A glutamate on a helix of the target, acyl carrier protein, sat at the center of the site, where a loop of the starting nanobody hydrogen-bonded to it. All structures and outcomes here came from computer prediction, not from experiment.

Target sequence: MNQTQQPSPSRTDGTDGPAGGHPAGGRPTAGAVTGWVLAFLAELLDVSPDEIDPATPLDELGVDSATVLVMCAGLAAEFGIPVRPRDVLDHFTADAVGEHLSAPLPAGV

Starting nanobody: QVQLVESGGGLVQPGGSLRLSCAASGRGFIFYAINWVRQPPGKGLEWVSGISGILGRTVYADSVEGRFTIIRDNDKKMVYLQMTSLKTEDTAVYYCAKDRRFGNRNPEELWSEGQGTQVTVSS

Folding the sequences together gives this model.
């Protein structure tokens, strides 16, 4: 990780809100990823994010394979991490994507 | 919270062009649809155009379609309204307003804290 940082104690850093502002070594939080996915789905469905159950399977919300590619690109850009289609397809709810992408990667084990 | 500040208004002749800017500060800009709403002299608010945050979908009121272009730059936290072929009826105070929902076109439900920017189209 080239953006080595230390957790800055007592600073007004940008870790608040739905915008992920966590440069420090960071896996995003599950809540931040789930929130992004809900906001993406809200745009797709033209509803408020608060109307979407994060446990609903994504295909029931209109996500098809082309949409998965858009989601992967968007998640990667927002959170600064690589996101593959399997990261969404194998974890096919907003909550499951959030849990998966926030979990530590199994680095070579 | 996202805060929005409008600028770029001015006096222009009919047929002229002008670009309005909406500058965002704070966090979470990409999670809001941004809309332009205007208030002509002595009239109520009128929705003009909107753009979604993540997908960049655009929509226009019939009265401005083909003449106005809404543009969003998430890296710079900016939204612009490029206005061309301006008419005297485009004279208004223009506000940029945010909403969590792209499809909300009700100007009284869209949230704006800005002072607006005056556009005057006159000979």
């Amino acid at each position: 990780m080239n953006q080595t940082q230390q957790p800055s104690p007592s600073r007004t850093d940008g870790t608040d809100g739905p915008a992920g502002g966590h440069p420090a070594g960071g896996r995003p939080t599950a809540g931040a990823v789930t929130g992004w996915v809900l906001a993406f789905l809200a745009e797709l469905l033209d509803v408020s994010p608060d109307e979407i159950d994060p446990a609903t399977p994504l295909d029931e919300l209109g996500v098809d394979s082309a949409t998965v590619l858009v989601m992967c690109a968007g998640l990667a850009a927002e959170f600064g991490i690589p996101v593959r289609p399997r990261d969404v397809l194998d974890h096919f709810t907003a909550d499951a994507v959030g849990e998966h992408l926030s979990a530590p990667l199994p680095a070579g084990v | 919270q996202v805060q929005l500040v409008e600028s770029g208004g001015g006096l222009v002749q009919p047929g002229g062009s002008l670009r309005l800017s909406c500058a965002a500060s704070g966090r979470g800009f990409i999670f809001y649809a941004i809309n332009w709403v205007r208030q002509p002299p002595g009239k109520g608010l009128e929705w003009v155009s909107g753009i979604s945050g993540i997908l960049g979908r655009t929509v226009y009121a019939d009265s401005v379609e083909g003449r106005f272009t809404i543009i969003r730059d998430n890296d710079k936290k900016m939204v612009y309204l490029q206005m061309t072929s301006l008419k005297t009826e485009d004279t208004a105070v223009y506000y940029c307003a945010k909403d969590r929902r792209f499809g909300n076109r009700n100007p009284e439900e869209l949230w704006s804290e800005g002072q607006g920017t005056q556009v005057t189209v006159s000979s």

Numbering ran sequentially along each chain, with no antibody scheme. Each design was built on the best design so far and compared with it, and only improvements were carried forward.

The first design swapped binder Ile54 to Trp. The isoleucine had rested against target Trp36, Ala39, Phe40 and the central glutamate, Glu43, to which its backbone also hydrogen-bonded. Predicted affinity decreased sharply. No reliable complex emerged, probably because the indole was too large for this patch of helix.

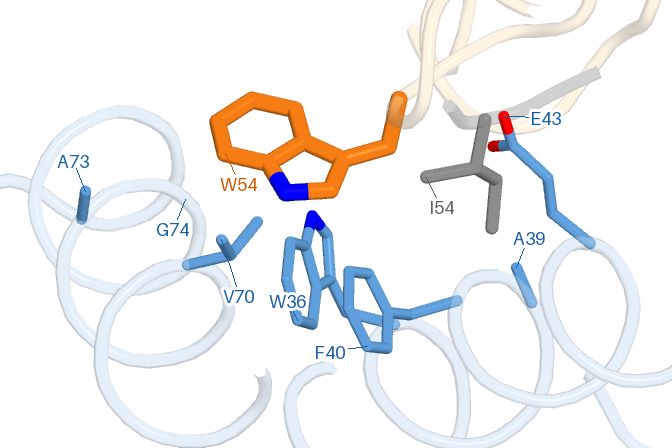
Ile54 to Trp, with the old side chain gray, the new one orange and target residues, including Trp36, Ala39, Phe40 and Glu43, blue. Each close-up shows one of several predicted models, with close polar atoms joined by dashes; only those that persist from model to model count as bonds in the text.

Next came binder Gly53 to Arg, where the glycine backbone had hydrogen-bonded to target Glu43. The swap was predicted to impair binding. The nanobody's placement became uncertain, so a positive charge near the glutamate apparently did not compensate for adding a long side chain.

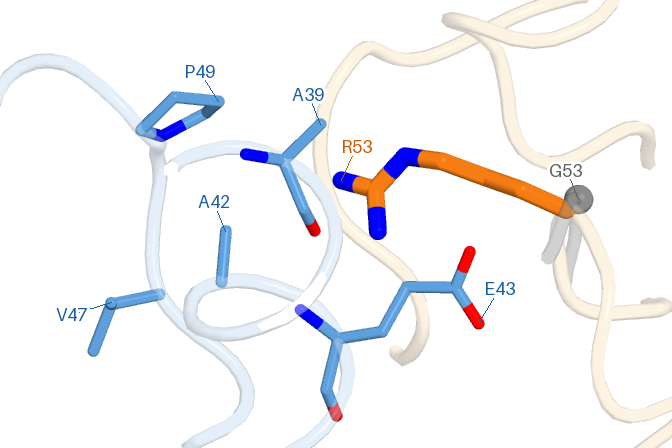
Gly53 to Arg, overlaid on the earlier pose beside target Ala39, Ala42 and Glu43.

Binder Arg100, which lay against target Pro49, was swapped to Phe. Predicted affinity decreased, and the binding mode was unresolved. An aromatic ring can stack on proline, but losing a positive charge near target Asp50 may have mattered more.

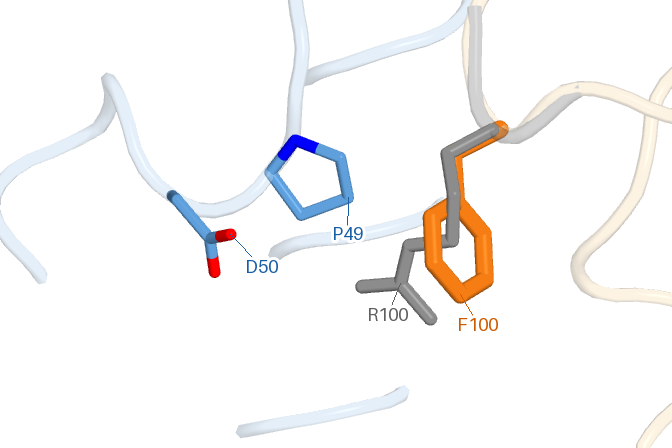
Arg100 to Phe, overlaid on the earlier pose beside target Pro49 and Asp50.

Swapping binder Arg27 to Asn replaced a residue that only grazed target Ala19. Predicted affinity was essentially unchanged, and arginine stayed. The asparagine made no lasting contact, consistent with a peripheral position.

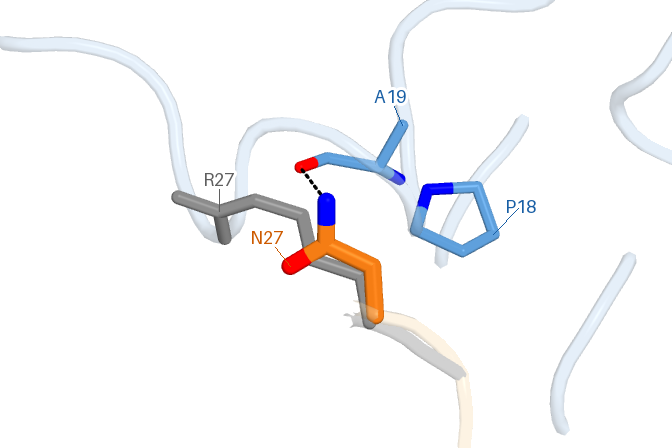
Arg27 to Asn near target Pro18 and Ala19, with the old binder overlaid on the new pose.

Binder Ile54 to Tyr put a phenol where isoleucine had met target Trp36, Ala39, Phe40 and Glu43. It was predicted to impair binding. No dependable contacts could be read, though the ring, like tryptophan's, was plausibly too bulky.

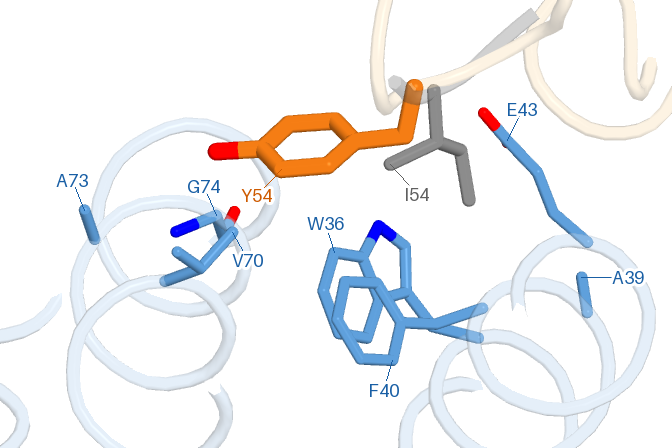
Ile54 to Tyr among target Trp36, Ala39, Phe40 and Glu43.

Binder Leu55 was swapped to His. The leucine had leaned on target Phe40 and Glu43, with a hydrogen bond from its backbone to the latter. Predicted affinity decreased greatly, and the nanobody had no well-defined position. A polar imidazole was probably a poor substitute for hydrocarbon against the phenylalanine.

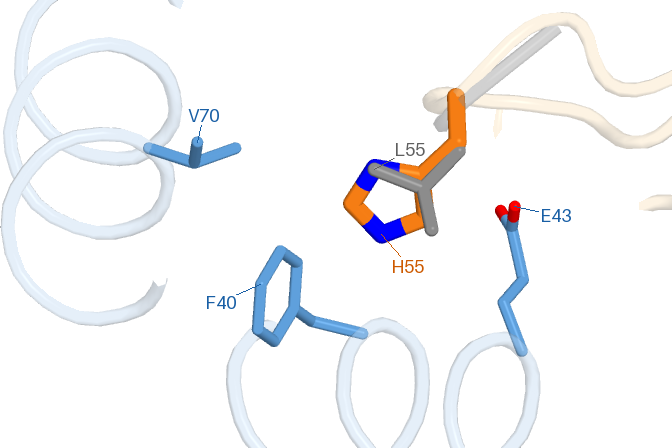
Leu55 to His, overlaid on the earlier pose beside target Phe40, Glu43 and Val70.

Binder Gly53 to Tyr added a ring to a residue that had held target Glu43 through its backbone alone. The swap was predicted to impair binding. The modelled complex was unreliable, perhaps because tyrosine was too long to fit between loop and helix.

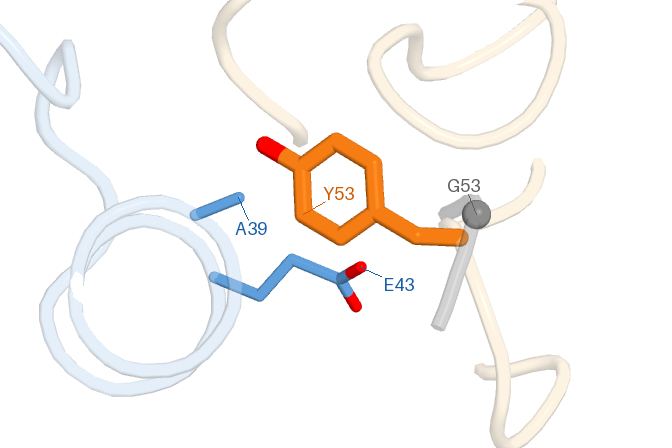
Gly53 to Tyr, overlaid on the earlier pose beside target Ala39 and Glu43.

Binder Ile30, which brushed target Trp36 and Glu78, was swapped to Met. Predicted affinity decreased, leaving no clear pose. Such light contacts did not explain the loss.

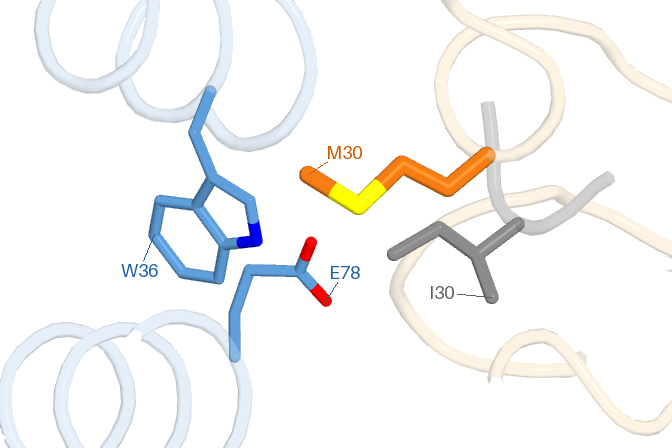
Ile30 to Met near target Trp36 and Glu78.

Binder Ile30 to Lys brought a positive charge to the same loose contact with target Trp36 and Glu78. This too was predicted to impair binding. The pose was too uncertain to show any pairing with the glutamate. Both replacements were long and unbranched, so isoleucine's compact shape may have supported its own loop.

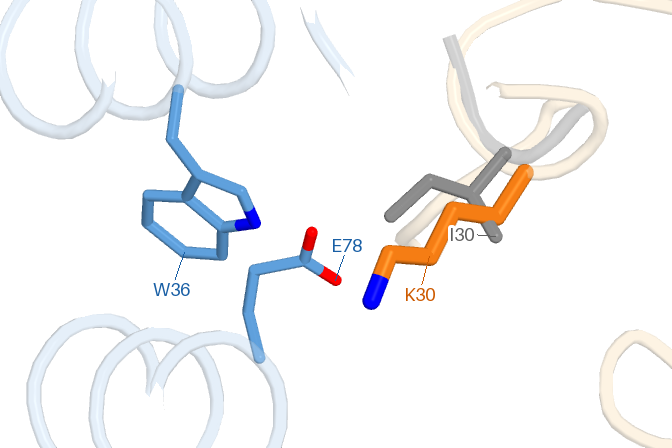
Ile30 to Lys, overlaid on the earlier pose beside target Trp36 and Glu78.

Binder Ile54 to Val trimmed a carbon from the side chain facing target Trp36, Ala39, Phe40 and Glu43. Predicted affinity decreased, and no convincing arrangement emerged. In the starting pose, the loop may have needed isoleucine's extra reach.

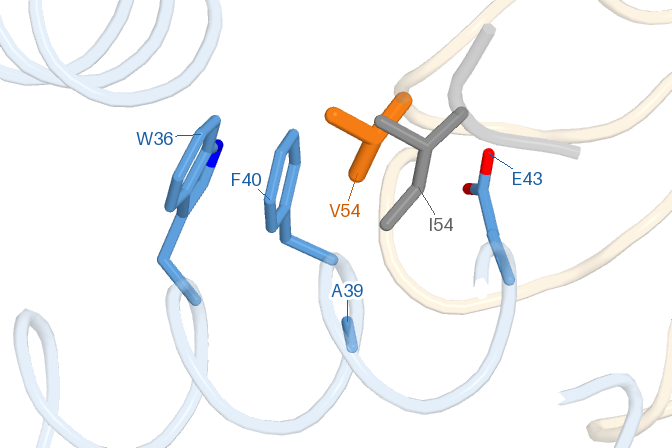
Ile54 to Val among target Trp36, Ala39, Phe40 and Glu43.

Binder Gly53, with its backbone hydrogen bond to target Glu43, was then swapped to His. This was predicted to improve binding and became the best design so far. The histidine only skimmed target Ala39 and Glu43, but the nanobody shifted. Binder Ile30 reached target Pro18, and binder Phe31 reached target Thr12 and Thr15. Meanwhile binder Ile54 stopped packing against Glu43, and binder Arg57 lost its hydrogen bond to that residue's backbone. The gain probably came from repositioning, with histidine compact enough to fit where arginine and tyrosine were not.

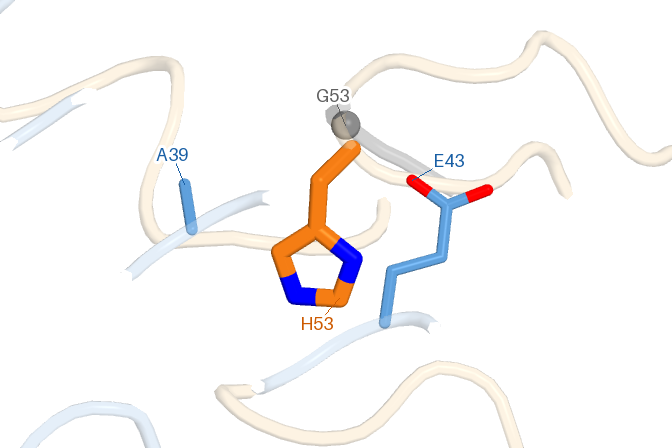
Gly53 to His near target Ala39 and Glu43, with the old binder overlaid on the new pose.

On that background, binder Trp111 was swapped to Asn. The tryptophan had lain along target Thr4, Gln5, Gln6 and Pro7. Predicted affinity decreased, and the pose lost definition. A small amide presumably could not replace the broad surface offered to the target's N-terminal stretch.

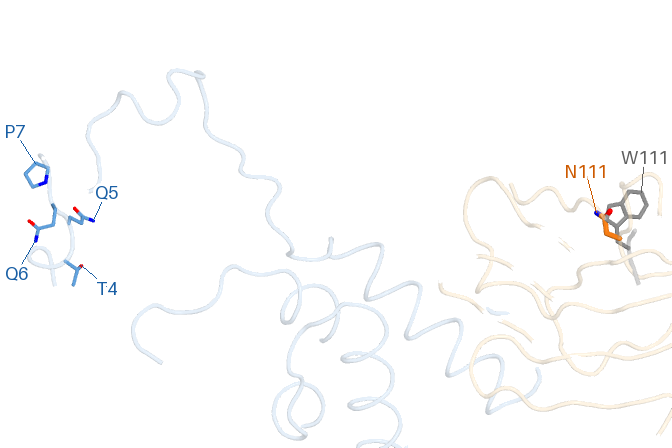
Trp111 to Asn beside target Thr4, Gln5, Gln6 and Pro7.

Binder Leu110 to Val changed a residue with no consistent target contact. The swap was predicted to impair binding severely, and the complex could not be placed reliably. Contacts offered no explanation, although an effect on the shape of the nanobody's third binding loop was possible.

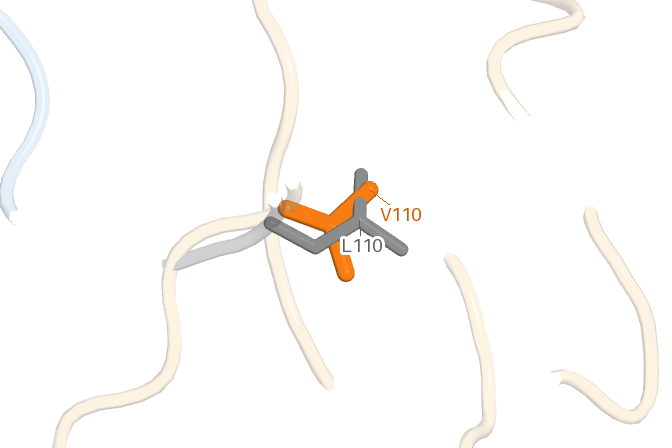
Leu110 to Val, overlaid on the earlier pose, with no target residue close enough to draw.

One design combined binder Ile54 to Val with Arg100 to Lys. The isoleucine had touched target Trp36 and Ala39, its backbone bonded to Glu43. The arginine by now had hydrogen bonds to target Ser10 and Thr12, salt bridges with Asp13 and Asp50, and contact with Ser48 and Pro49. Predicted affinity increased, and both swaps were kept.

Val54 retained the isoleucine's contacts and added target Phe40. Lys100 lay against target Ser48, Pro49 and Asp50, keeping only the Asp50 salt bridge. Binder Ile30 gained target Trp36, while binder Arg27, Phe31 and Tyr32 released target Asp16, Thr15 and Asp13, respectively. Trading the probably flexible N-terminal stretch for the helix may have helped. Neither swap could be credited separately: valine had been unfavorable in the starting design, so either its new surroundings suited it or lysine outweighed its cost.

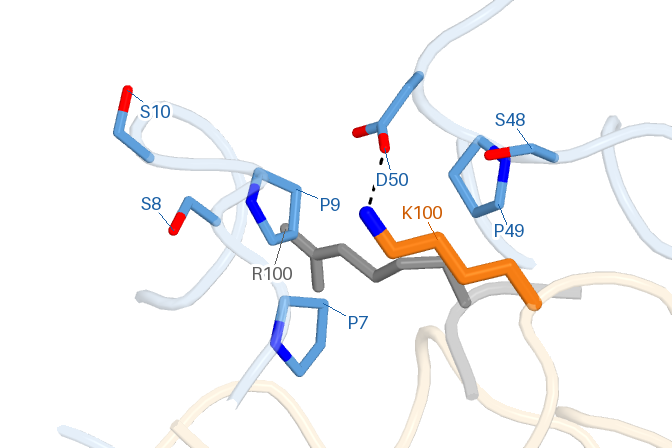
Arg100 to Lys near target Ser10, Ser48, Pro49 and Asp50.

Binder Ser52 to Gly removed a side chain that had touched and hydrogen-bonded to target Glu43. The swap was predicted to improve binding and was carried forward. Glycine scarcely reached the glutamate, and binder Arg57 lost a salt bridge it had by then formed with it. However, the pose shifted, seating binder His53 on target Ala39 and Ala42, and binder Leu55 on target Leu44. Extra room or backbone freedom likely let the loop fit the helix more closely.

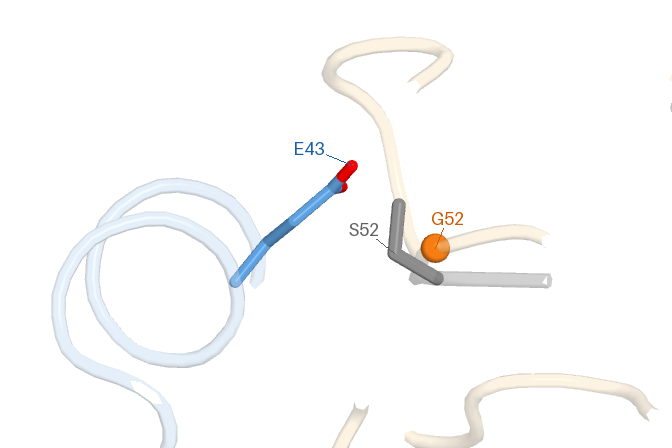
Ser52 to Gly beside target Glu43.

Binder Arg27, now in glancing contact with target Asp16 and Gly17, was swapped to Gln. Predicted affinity stayed about level, and the swap was not kept. The pose moved and glutamine found no stable partner, again suggesting that this position contributed little.

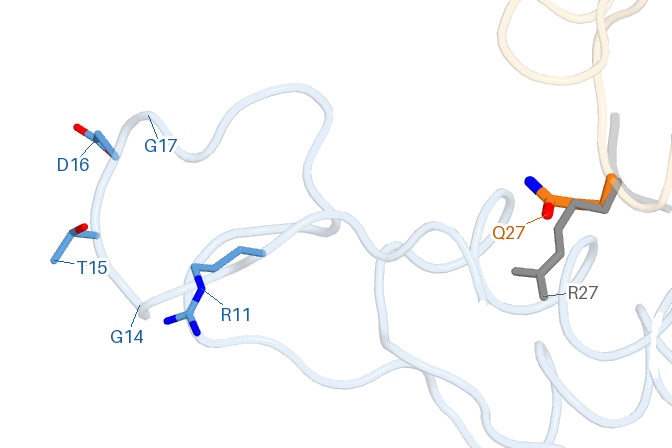
Arg27 to Gln near target Thr15, Asp16 and Gly17.

Binder His53 to Gly and Val54 to Ile together restored two starting residues. The histidine had covered target Ala39, Ala42 and Glu43, the valine had met Trp36, Ala39 and Phe40, and both backbones had bonded to Glu43. Predicted affinity decreased steeply. Those hydrogen bonds survived and isoleucine touched the same residues as valine, but the histidine's packing vanished. In a shifted pose, binder Phe31 left target Gly35 and Pro49 for Ala39, which binder Ile30 no longer reached, and binder Arg57 bonded to the backbone of target Leu44. Losing histidine was a plausible cause, given its earlier benefit, but this design did not separate the swaps.

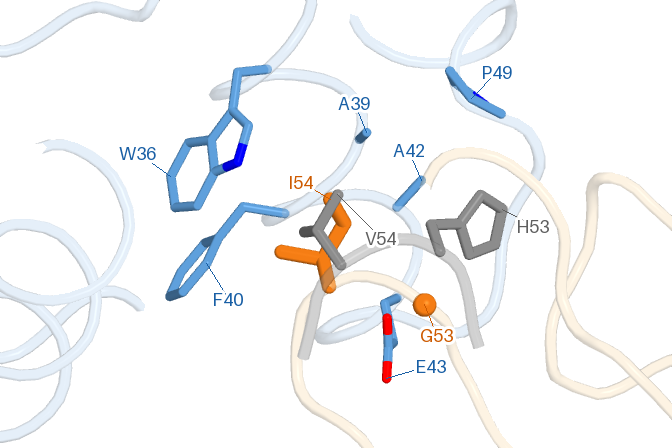
His53 to Gly and Val54 to Ile among target Trp36, Ala39, Phe40, Ala42 and Glu43.

The best design overall carried Ser52 to Gly, Gly53 to His, Ile54 to Val and Arg100 to Lys. Its predicted affinity was far above that of the start, and its interface was modelled with confidence.

Final nanobody: QVQLVESGGGLVQPGGSLRLSCAASGRGFIFYAINWVRQPPGKGLEWVSGIGHVLGRTVYADSVEGRFTIIRDNDKKMVYLQMTSLKTEDTAVYYCAKDKRFGNRNPEELWSEGQGTQVTVSS

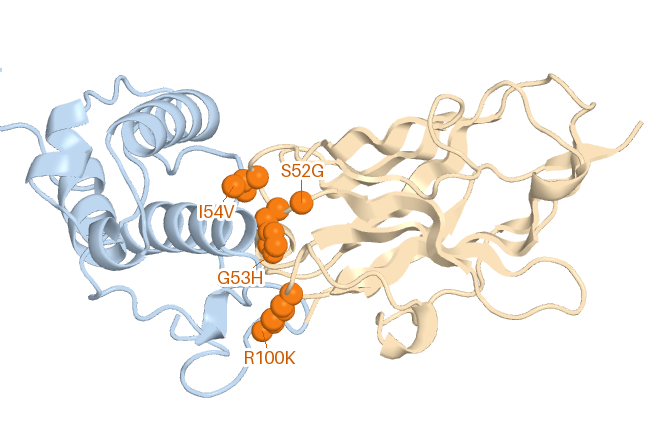
The final complex, with the target pale blue, the binder pale orange and the side chains that differ from the start as orange spheres.

The predictions favored a binder that held target Glu43 through the backbone of residues 53 to 57 while covering the neighboring hydrophobic face of the helix. That meant glycine at binder position 52, histidine at 53 against target Ala39 and Ala42, and leucine at 55 against target Phe40 and Leu44. Binder position 54 suited a small branched side chain over target Trp36 and Phe40, with valine appearing in improved designs only alongside His53 and Lys100. Around this core, binder Ile30 and Phe31 added hydrophobic contact, a positive residue at 100 paired with target Asp50, and the backbone of binder Gly103 bonded to target Asp46.

On the binder, position 27 tolerated either amide, whereas the predictions disfavored aromatics at 54 or 100, arginine or tyrosine at 53, histidine at 55 and long unbranched residues at 30. They also favored leaving Leu110 and Trp111 intact, even though neither held the target steadily in the final complex.